Client: The target is a galactoside O-acetyltransferase from Bacteroidota: MKLLQFVCLASYYGFARYLPVSYSKPFGKISKKIRYYLCKNIFAKTGHNANIERGAYFGKGTWVEIGKNSSIGVNSHIQNNTIIGDDVMMGTNTYMLDNTTHNFARTDITMIAQGKKKYADRSQVIIGNDVWIGRDVMILGSKIIADGSIIGARTLLTKNFPPYSIIGGNPSKLIRSRLEPKD

The starting minibinder has 73 residues: MKYKVIFEFKGEEFEIEVDGPFVFSFKHKDKEYWGVIRKSSGELWIYENKDGNIILVEKIPLKDVKKIKLEKE

The two are predicted to dock like this:
């Protein structure tokens, strides 16, 4: 890890993530700029006008890519390897949950005693362009959120859906396609 | 804008019409796949949709991927 990258990471988690939300007055705009420039020195790619909101968590963030005009929502939890396209609106409390790491197949001992899986691959979420993620969405495991998707609030995303899908529910279901005619 | 993305995967040539060349889906032998064009790596990453999750199955250098802008109306 480069020295500048490490200093920016420490500064982000030490104070910048606690600064006001970007839309707060009078300090929201400067708070957004501080988080942006720290993250630009952390992330693998940071697009113009990206908005890393108050409380956003991304681990080390060294493999994060975020496109132009996209956001990581207030108090959202993304992975170190998350890829976000352009023009993404991410709601508050979006949470990317890894695959389970605990063994449970045996019923003759406790799950704590069965321990964790040792070989689980790191989950990855890839978000396309022009995506709208509602608040309190949970994304389970490795997923693609295709271009033009809308994910309703409090959805548990358990599947991959075609581009321009409106998605909702727990477990997630296709509500309808934005491409369907309304005339 | 619509584009035609042309690449070879599993010994077959694919021509996929996309509206924006970042993330797209396609099928091969009843399996669902996703393509992700990553300018940062200069590669097309192909994922298989397996039981609601994605698994990376191939990386194709973008030099081997043709992108043709289609006439729009």
């Amino acid at each position: 890890m480069k020295l500048l990258q490490f200093v920016c990471l420490a500064s982000y988690y030490g104070f910048a993530r606690y600064l006001p939300v970007s839309y707060s007055k009078p300090f929201g705009k400067i708070s957004k700029k501080i988080r942006y420039y720290l993250c630009k020195n952390i992330f693998a790619k940071t697009g113009h006008n990206a908005n890393i909101e108050r409380g956003a968590y991304f681990g080390k963030g060294t493999w994060v890519e975020i496109g132009k005009n996209s956001s990581i929502g207030v108090n959202s939890h993304i992975q170190n390897n998350t890829i976000i396209g352009d023009d993404v609106m991410m709601g508050t409390n979006t949470y990317m949950l890894d695959n389970t790491t605990h063994n449970f197949a045996r019923t003759d001992i406790t799950m704590i005693a069965q321990g964790k899986k040792k070989y689980a691959d790191r989950s990855q979420v890839i978000i396309g362009n022009d995506v709208w993620i509602g608040r309190d969405v949970m994304i389970l495991g490795s997923k693609i959120i295709a271009d033009g998707s809308i994910i309703g609030a409090r959805t548990l995303l358990t599947k991959n859906f075609p581009p321009y899908s409106i998605i909702g529910g727990n477990p997630s279901k296709l509500i309808r396609s934005r491409l369907e005619p309304k005339d | 804008m619509k584009y035609k993305v042309i690449f070879e995967f599993k010994g077959e040539e694919f021509e996929i019409e996309v509206d924006g060349p970042f993330v797209f889906s396609f099928k091969h032998k009843d399996k669902e796949y996703w393509g992700v064009i990553r300018k940062s790596s200069g590669e097309l990453w192909i994922y298989e949709n397996k039981d609601g999750n994605i698994i990376l199955v191939e990386k194709i250098p973008l030099k081997d991927v043709k992108k043709i802008k289609l006439e729009k109306e």

How does it sit?

Consultant: Its strands lie against the target. Binder F22 covers target G85, G128 and N129, while binder W34, V36 and Y47 cover a patch around target I126 and I144. Binder R38 forms a salt bridge with target E65, and binder I54 pairs backbones with target S142. All structures and outcomes here are computed, not measured.

Client: The first step is Y47->A + N53->H. Y47 touches target I126 and I144; N53 hydrogen-bonds to target S142 and K143.

Consultant: Predicted affinity decreases, and no reliable pose emerges. Alanine probably leaves the isoleucines uncovered, though either edit could be responsible.

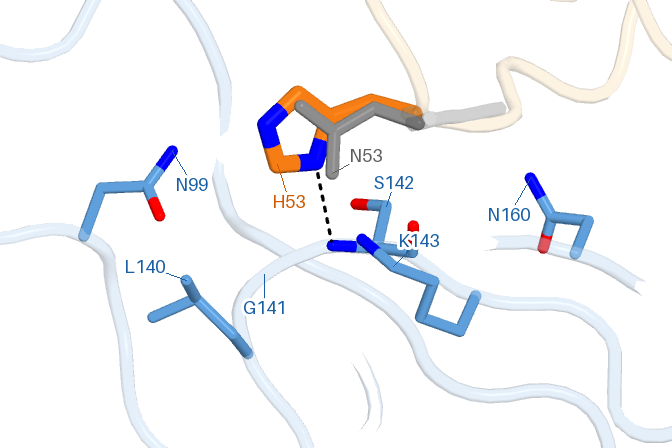
N53->H near target S142 and K143, with the old side chain gray, the new orange and the target blue. In every panel, a dashed line is a polar contact in that particular model; a bond that most other predictions lack is treated as absent in the text.

Client: What about D19->V + N53->T? D19 grazes target Y164; N53 makes those same hydrogen bonds.

Consultant: Predicted affinity holds level, so the parent sequence, our best so far, stays. V19 rests against target Y164, perhaps offsetting hydrogen bonds lost at binder positions 52 to 54.

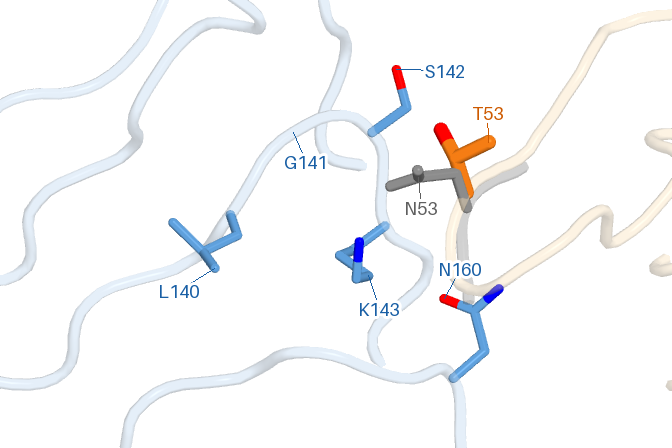
N53->T beside target S142, K143 and N160.

Client: And S25->A + W34->F? S25 brushes target P163; W34 contacts target I144, N160 and F161.

Consultant: The pair is computed to be favorable and enters the parent sequence. F34 keeps those contacts, A25 settles against target P163, and binder N49 against target N160. The smaller nonpolar side chains may fit more snugly, but neither edit is isolated.

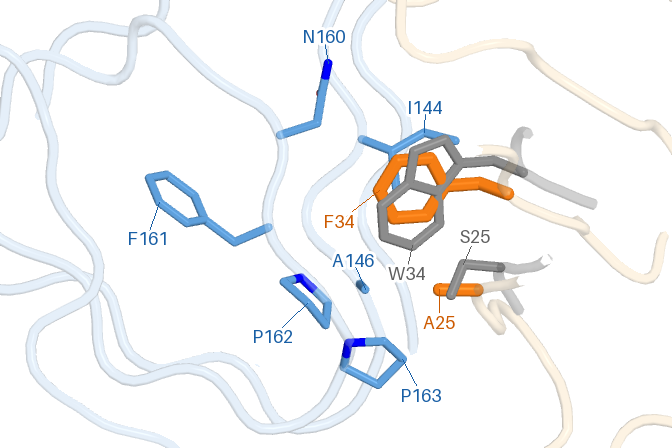
W34->F + S25->A near target I144, F161 and P163.

Client: S40->D changes a loop residue that skims target E65.

Consultant: Predicted binding is similar, so S40 stays. D40 forms a salt bridge with target K45, but repulsion from target E65 may cancel the benefit.

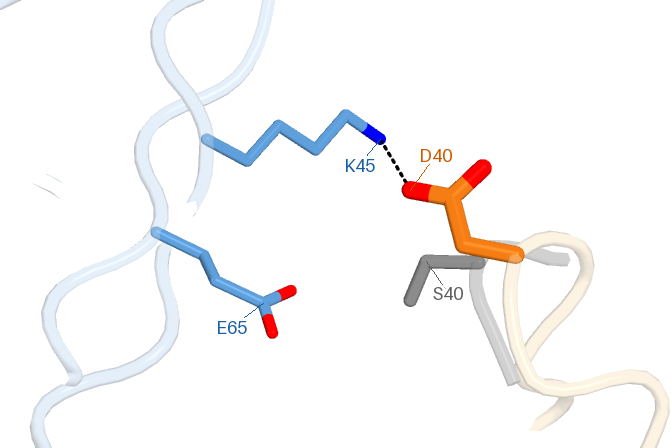
S40->D with target K45 and E65.

Client: How about P21->S, in a loop just reaching target D147?

Consultant: Predicted affinity increases, and the edit is kept. S21 only grazes target N129 and D147, so its contacts don't explain this. Removing proline may let the loop relax.

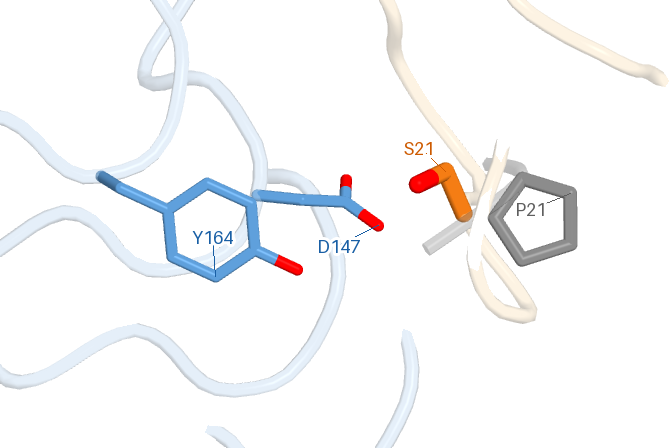
P21->S near target D147 and Y164.

Client: Take F22->I + V23->L + R38->V + G52->K. On the target, F22 contacts I83, G85, I127 and G128; V23 contacts A146; R38 pairs with E65; and G52 hydrogen-bonds to K143 and N160.

Consultant: This step is computed to be neutral and isn't kept. I22 touches only target G85, and the salt bridge disappears. New contacts may compensate, including binder L23 against target G128 and I144, and a hydrogen bond from binder S21 to target D147.

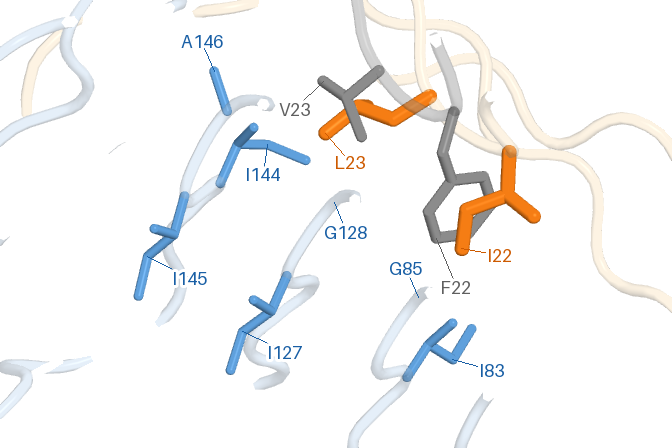
F22->I + V23->L near target G85, G128 and I144.

Client: And K72->E, at a loop position with no lasting target contact?

Consultant: Predicted affinity is essentially unchanged, and K72 stays. Glutamate finds no partner either, so charge probably matters little here.

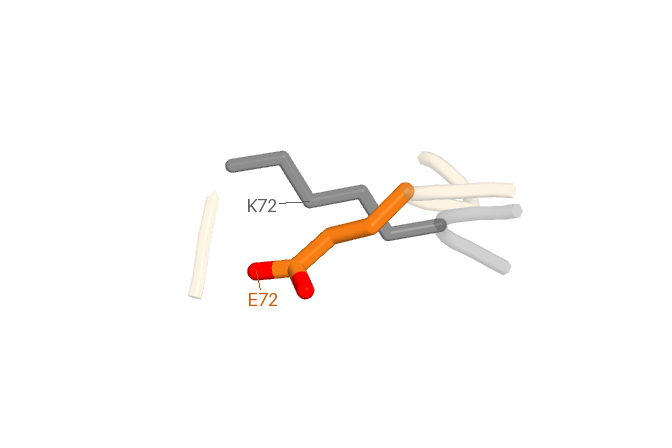
K72->E, with no target residue close enough to draw.

Client: What does F24->W do? F24 lightly touches target P163.

Consultant: It is predicted to bind more weakly. W24 spreads over target A146 and N160 through P163, but binder F22 shifts off target I83 and G85 and loses its backbone hydrogen bond to target D147. The larger ring seems to gain contacts at its neighbor's expense.

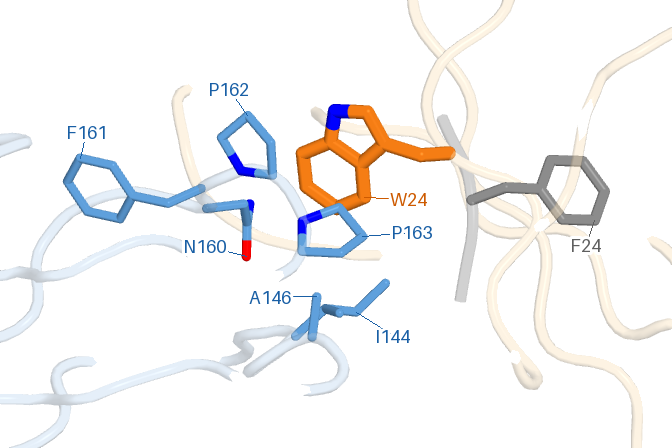
F24->W near target F161 and P163, with the old binder overlaid on the new pose.

Client: N53->Q lengthens the amide that hydrogen-bonds to target S142 and K143.

Consultant: The prediction hardly moves, so N53 stays. Q53 keeps only the bond to the backbone of target S142, suggesting the other is dispensable.

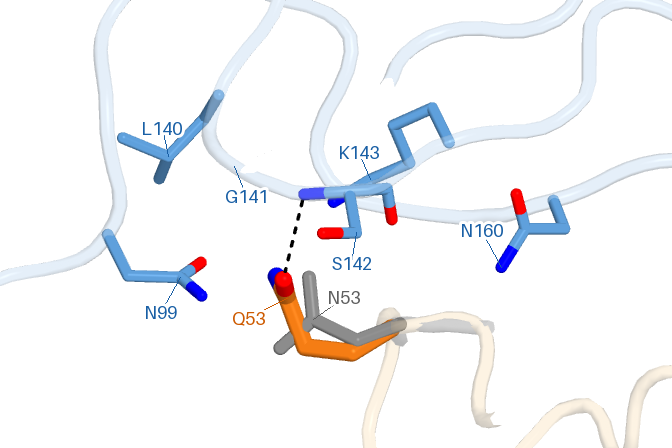
N53->Q beside target S142 and K143.

Client: F22->Y adds a hydroxyl to the ring lying on target I83, G85, I127 and G128.

Consultant: That is computed to be unfavorable. Y22 touches target G85 and N129 but leaves I83, I127 and G128. The hydroxyl may be hard to accommodate against this largely nonpolar surface.

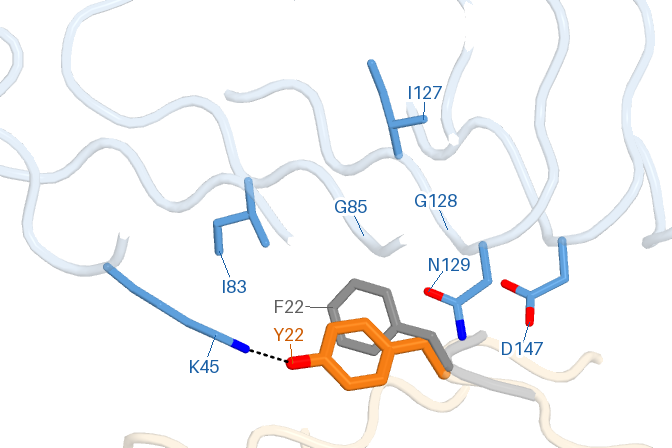
F22->Y near target I83, G85 and N129.

Client: And V5->I, on the first strand, without stable target contact?

Consultant: The variant is predicted to bind more tightly and becomes the parent sequence. I5 makes no stable contact either; better packing within the binder is one possible reason.

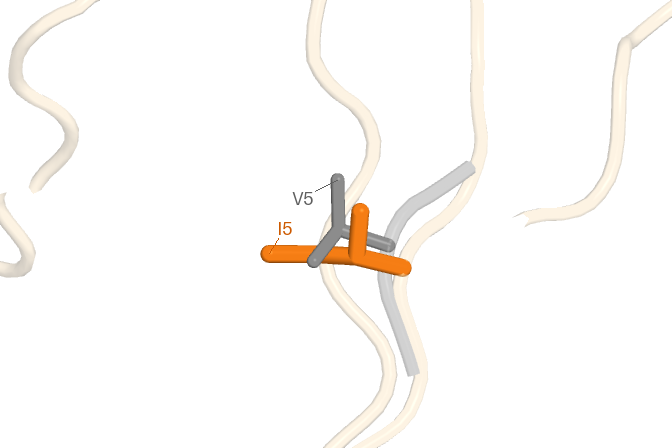
V5->I, with no target residue nearby.

Client: Consider S21->P + V23->A + F34->Y + I54->Y. On the target, S21 grazes N129 and D147, V23 covers G128 and A146, and both F34 and I54 contact I144.

Consultant: Predicted affinity decreases sharply, with no dependable placement. Restoring proline, shrinking valine and crowding target I144 with tyrosines could each contribute.

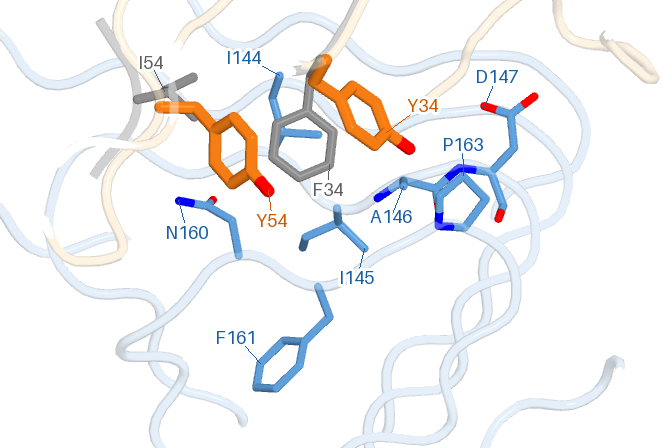
I54->Y + F34->Y near target I144 and F161, overlaid on the earlier design's pose.

Client: What of R38->E + Y47->I? R38 pairs with target E65; Y47 covers target I126 and I144.

Consultant: Weaker binding is predicted. E38 puts a negative charge beside target E65, and I47 retains only target I144, although binder W45 picks up target I126. Repulsion and the lost ring are both plausible causes.

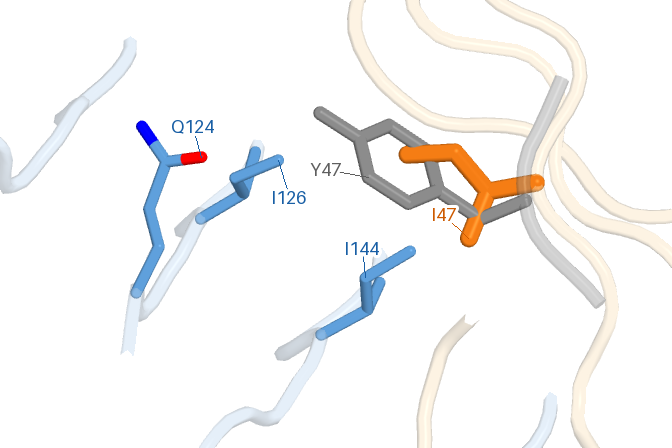
Y47->I near target I126 and I144.

Client: And G20->L + F34->D + R38->T + N49->Q? On the target, G20 hydrogen-bonds to N129; F34 covers I144, N160 and F161; R38 pairs with E65; and N49 hydrogen-bonds to N160.

Consultant: This is computed to be strongly unfavorable, and the pose is too uncertain to read. Putting aspartate against a hydrophobic patch is a likely cost, as is removing the salt bridge, but the effects can't be separated.

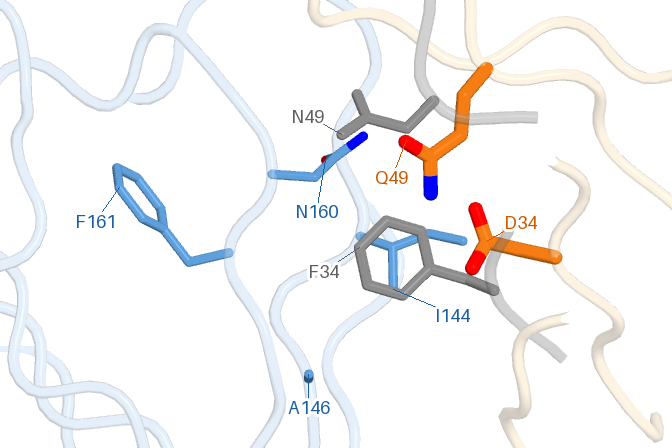
F34->D + N49->Q near target I144, N160 and F161.

Client: E15->D + I37->F alters strand residues that don't consistently touch the target.

Consultant: Predicted affinity increases, so both carry forward. Neither new residue engages the target, yet binder M1 now hydrogen-bonds to target Y164, and binder D19 lies against target Y164 and L179. The effect is presumably indirect.

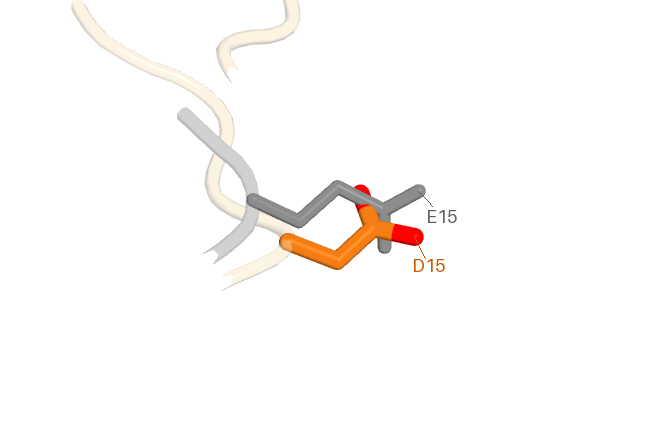
E15->D, with no target residue in view.

Client: How does F14->I + D19->P + G20->A + N49->D fare? F14 has no regular partner. On the target, D19 contacts Y164 and L179, G20 brushes D147 and Y164, and N49 bonds to N160.

Consultant: Tighter binding is predicted, and the parent sequence takes all four. P19 adds a backbone hydrogen bond to target Y164, A20 nestles against target D147 and P163, and D49 keeps target N160, while I14 remains unengaged. Binder V23 pairs backbones with target D147, though binder M1, F22 and A25 shed contacts. A stiffer loop may help, but no edit is isolated.

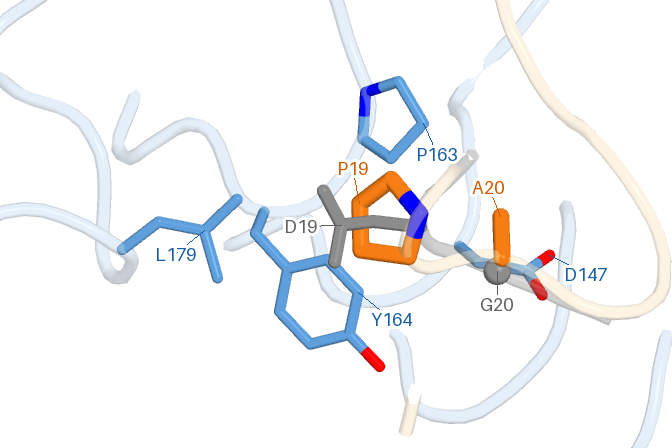
D19->P + G20->A near target D147, P163, Y164 and L179.

Client: What about S40->E, where serine skims target E65?

Consultant: It is computed to be neutral, so S40 stays. Like aspartate, glutamate pairs with target K45 while approaching target E65, probably trading attraction against repulsion.

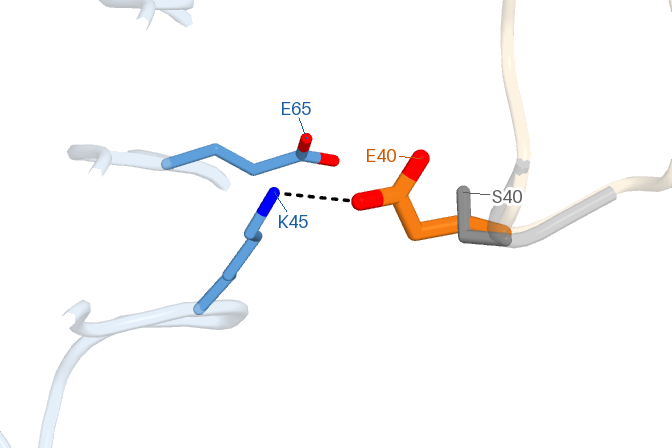
S40->E with target K45 and E65.

Client: And E32->T, at a strand position lacking persistent target contact?

Consultant: Predicted affinity stays about level, and E32 remains. Threonine doesn't engage the target either, which likely explains it.

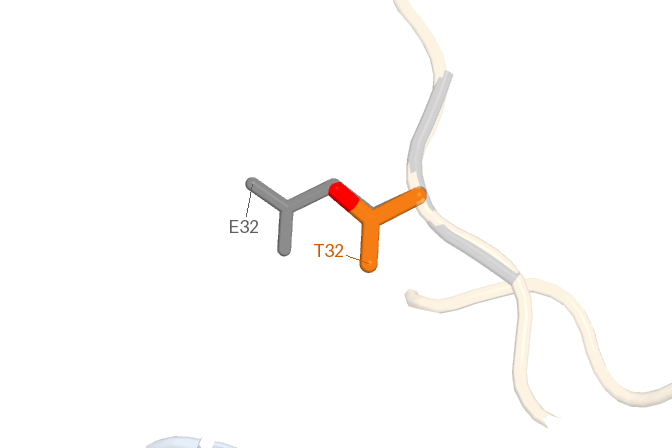
E32->T, with no target residue within drawing range.

Client: Which design is best overall?

Consultant: The one carrying V5->I + F14->I + E15->D + D19->P + G20->A + P21->S + S25->A + W34->F + I37->F + N49->D. Its modelled interface is confident, and it is predicted to bind far more tightly than the start: MKYKIIFEFKGEEIDIEVPASFVFAFKHKDKEYFGVFRKSSGELWIYEDKDGNIILVEKIPLKDVKKIKLEKE

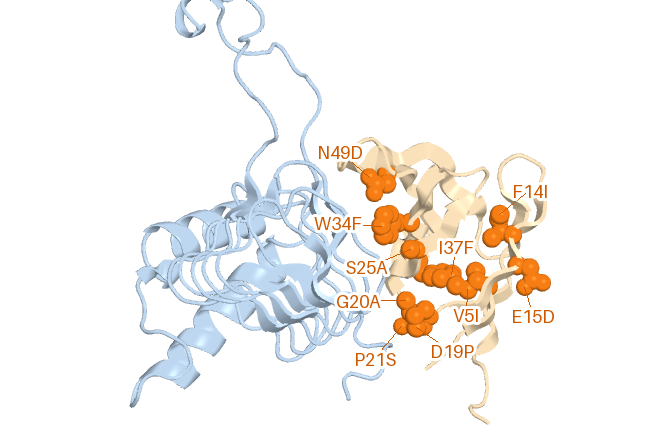
The final complex, with the target pale blue, the binder pale orange and side chains differing from the start as orange spheres.

Client: So what does this target want from a binder?

Consultant: The predictions favor a closely fitted hydrophobic face: binder F22 over target G85 and G128, binder V23 on target A146, and binder F34, V36, Y47 and I54 around target I126 and I144. At the rim, they favor positive binder R38 opposite target E65, and hydrogen-bonding side chains at binder 49 and 53 facing target N160 and S142. The preferred binder loop, P19, A20 and S21, lies along target Y164 and D147, with backbone hydrogen bonds to both.

They disfavor tyrosine at binder 22 and tryptophan at 24. Less certainly, because those edits come in groups, they disfavor acids at binder 34 or 38 and smaller side chains at 47. An acid at binder 40 brings no predicted gain, whereas positions without direct contact, such as binder 5, can matter.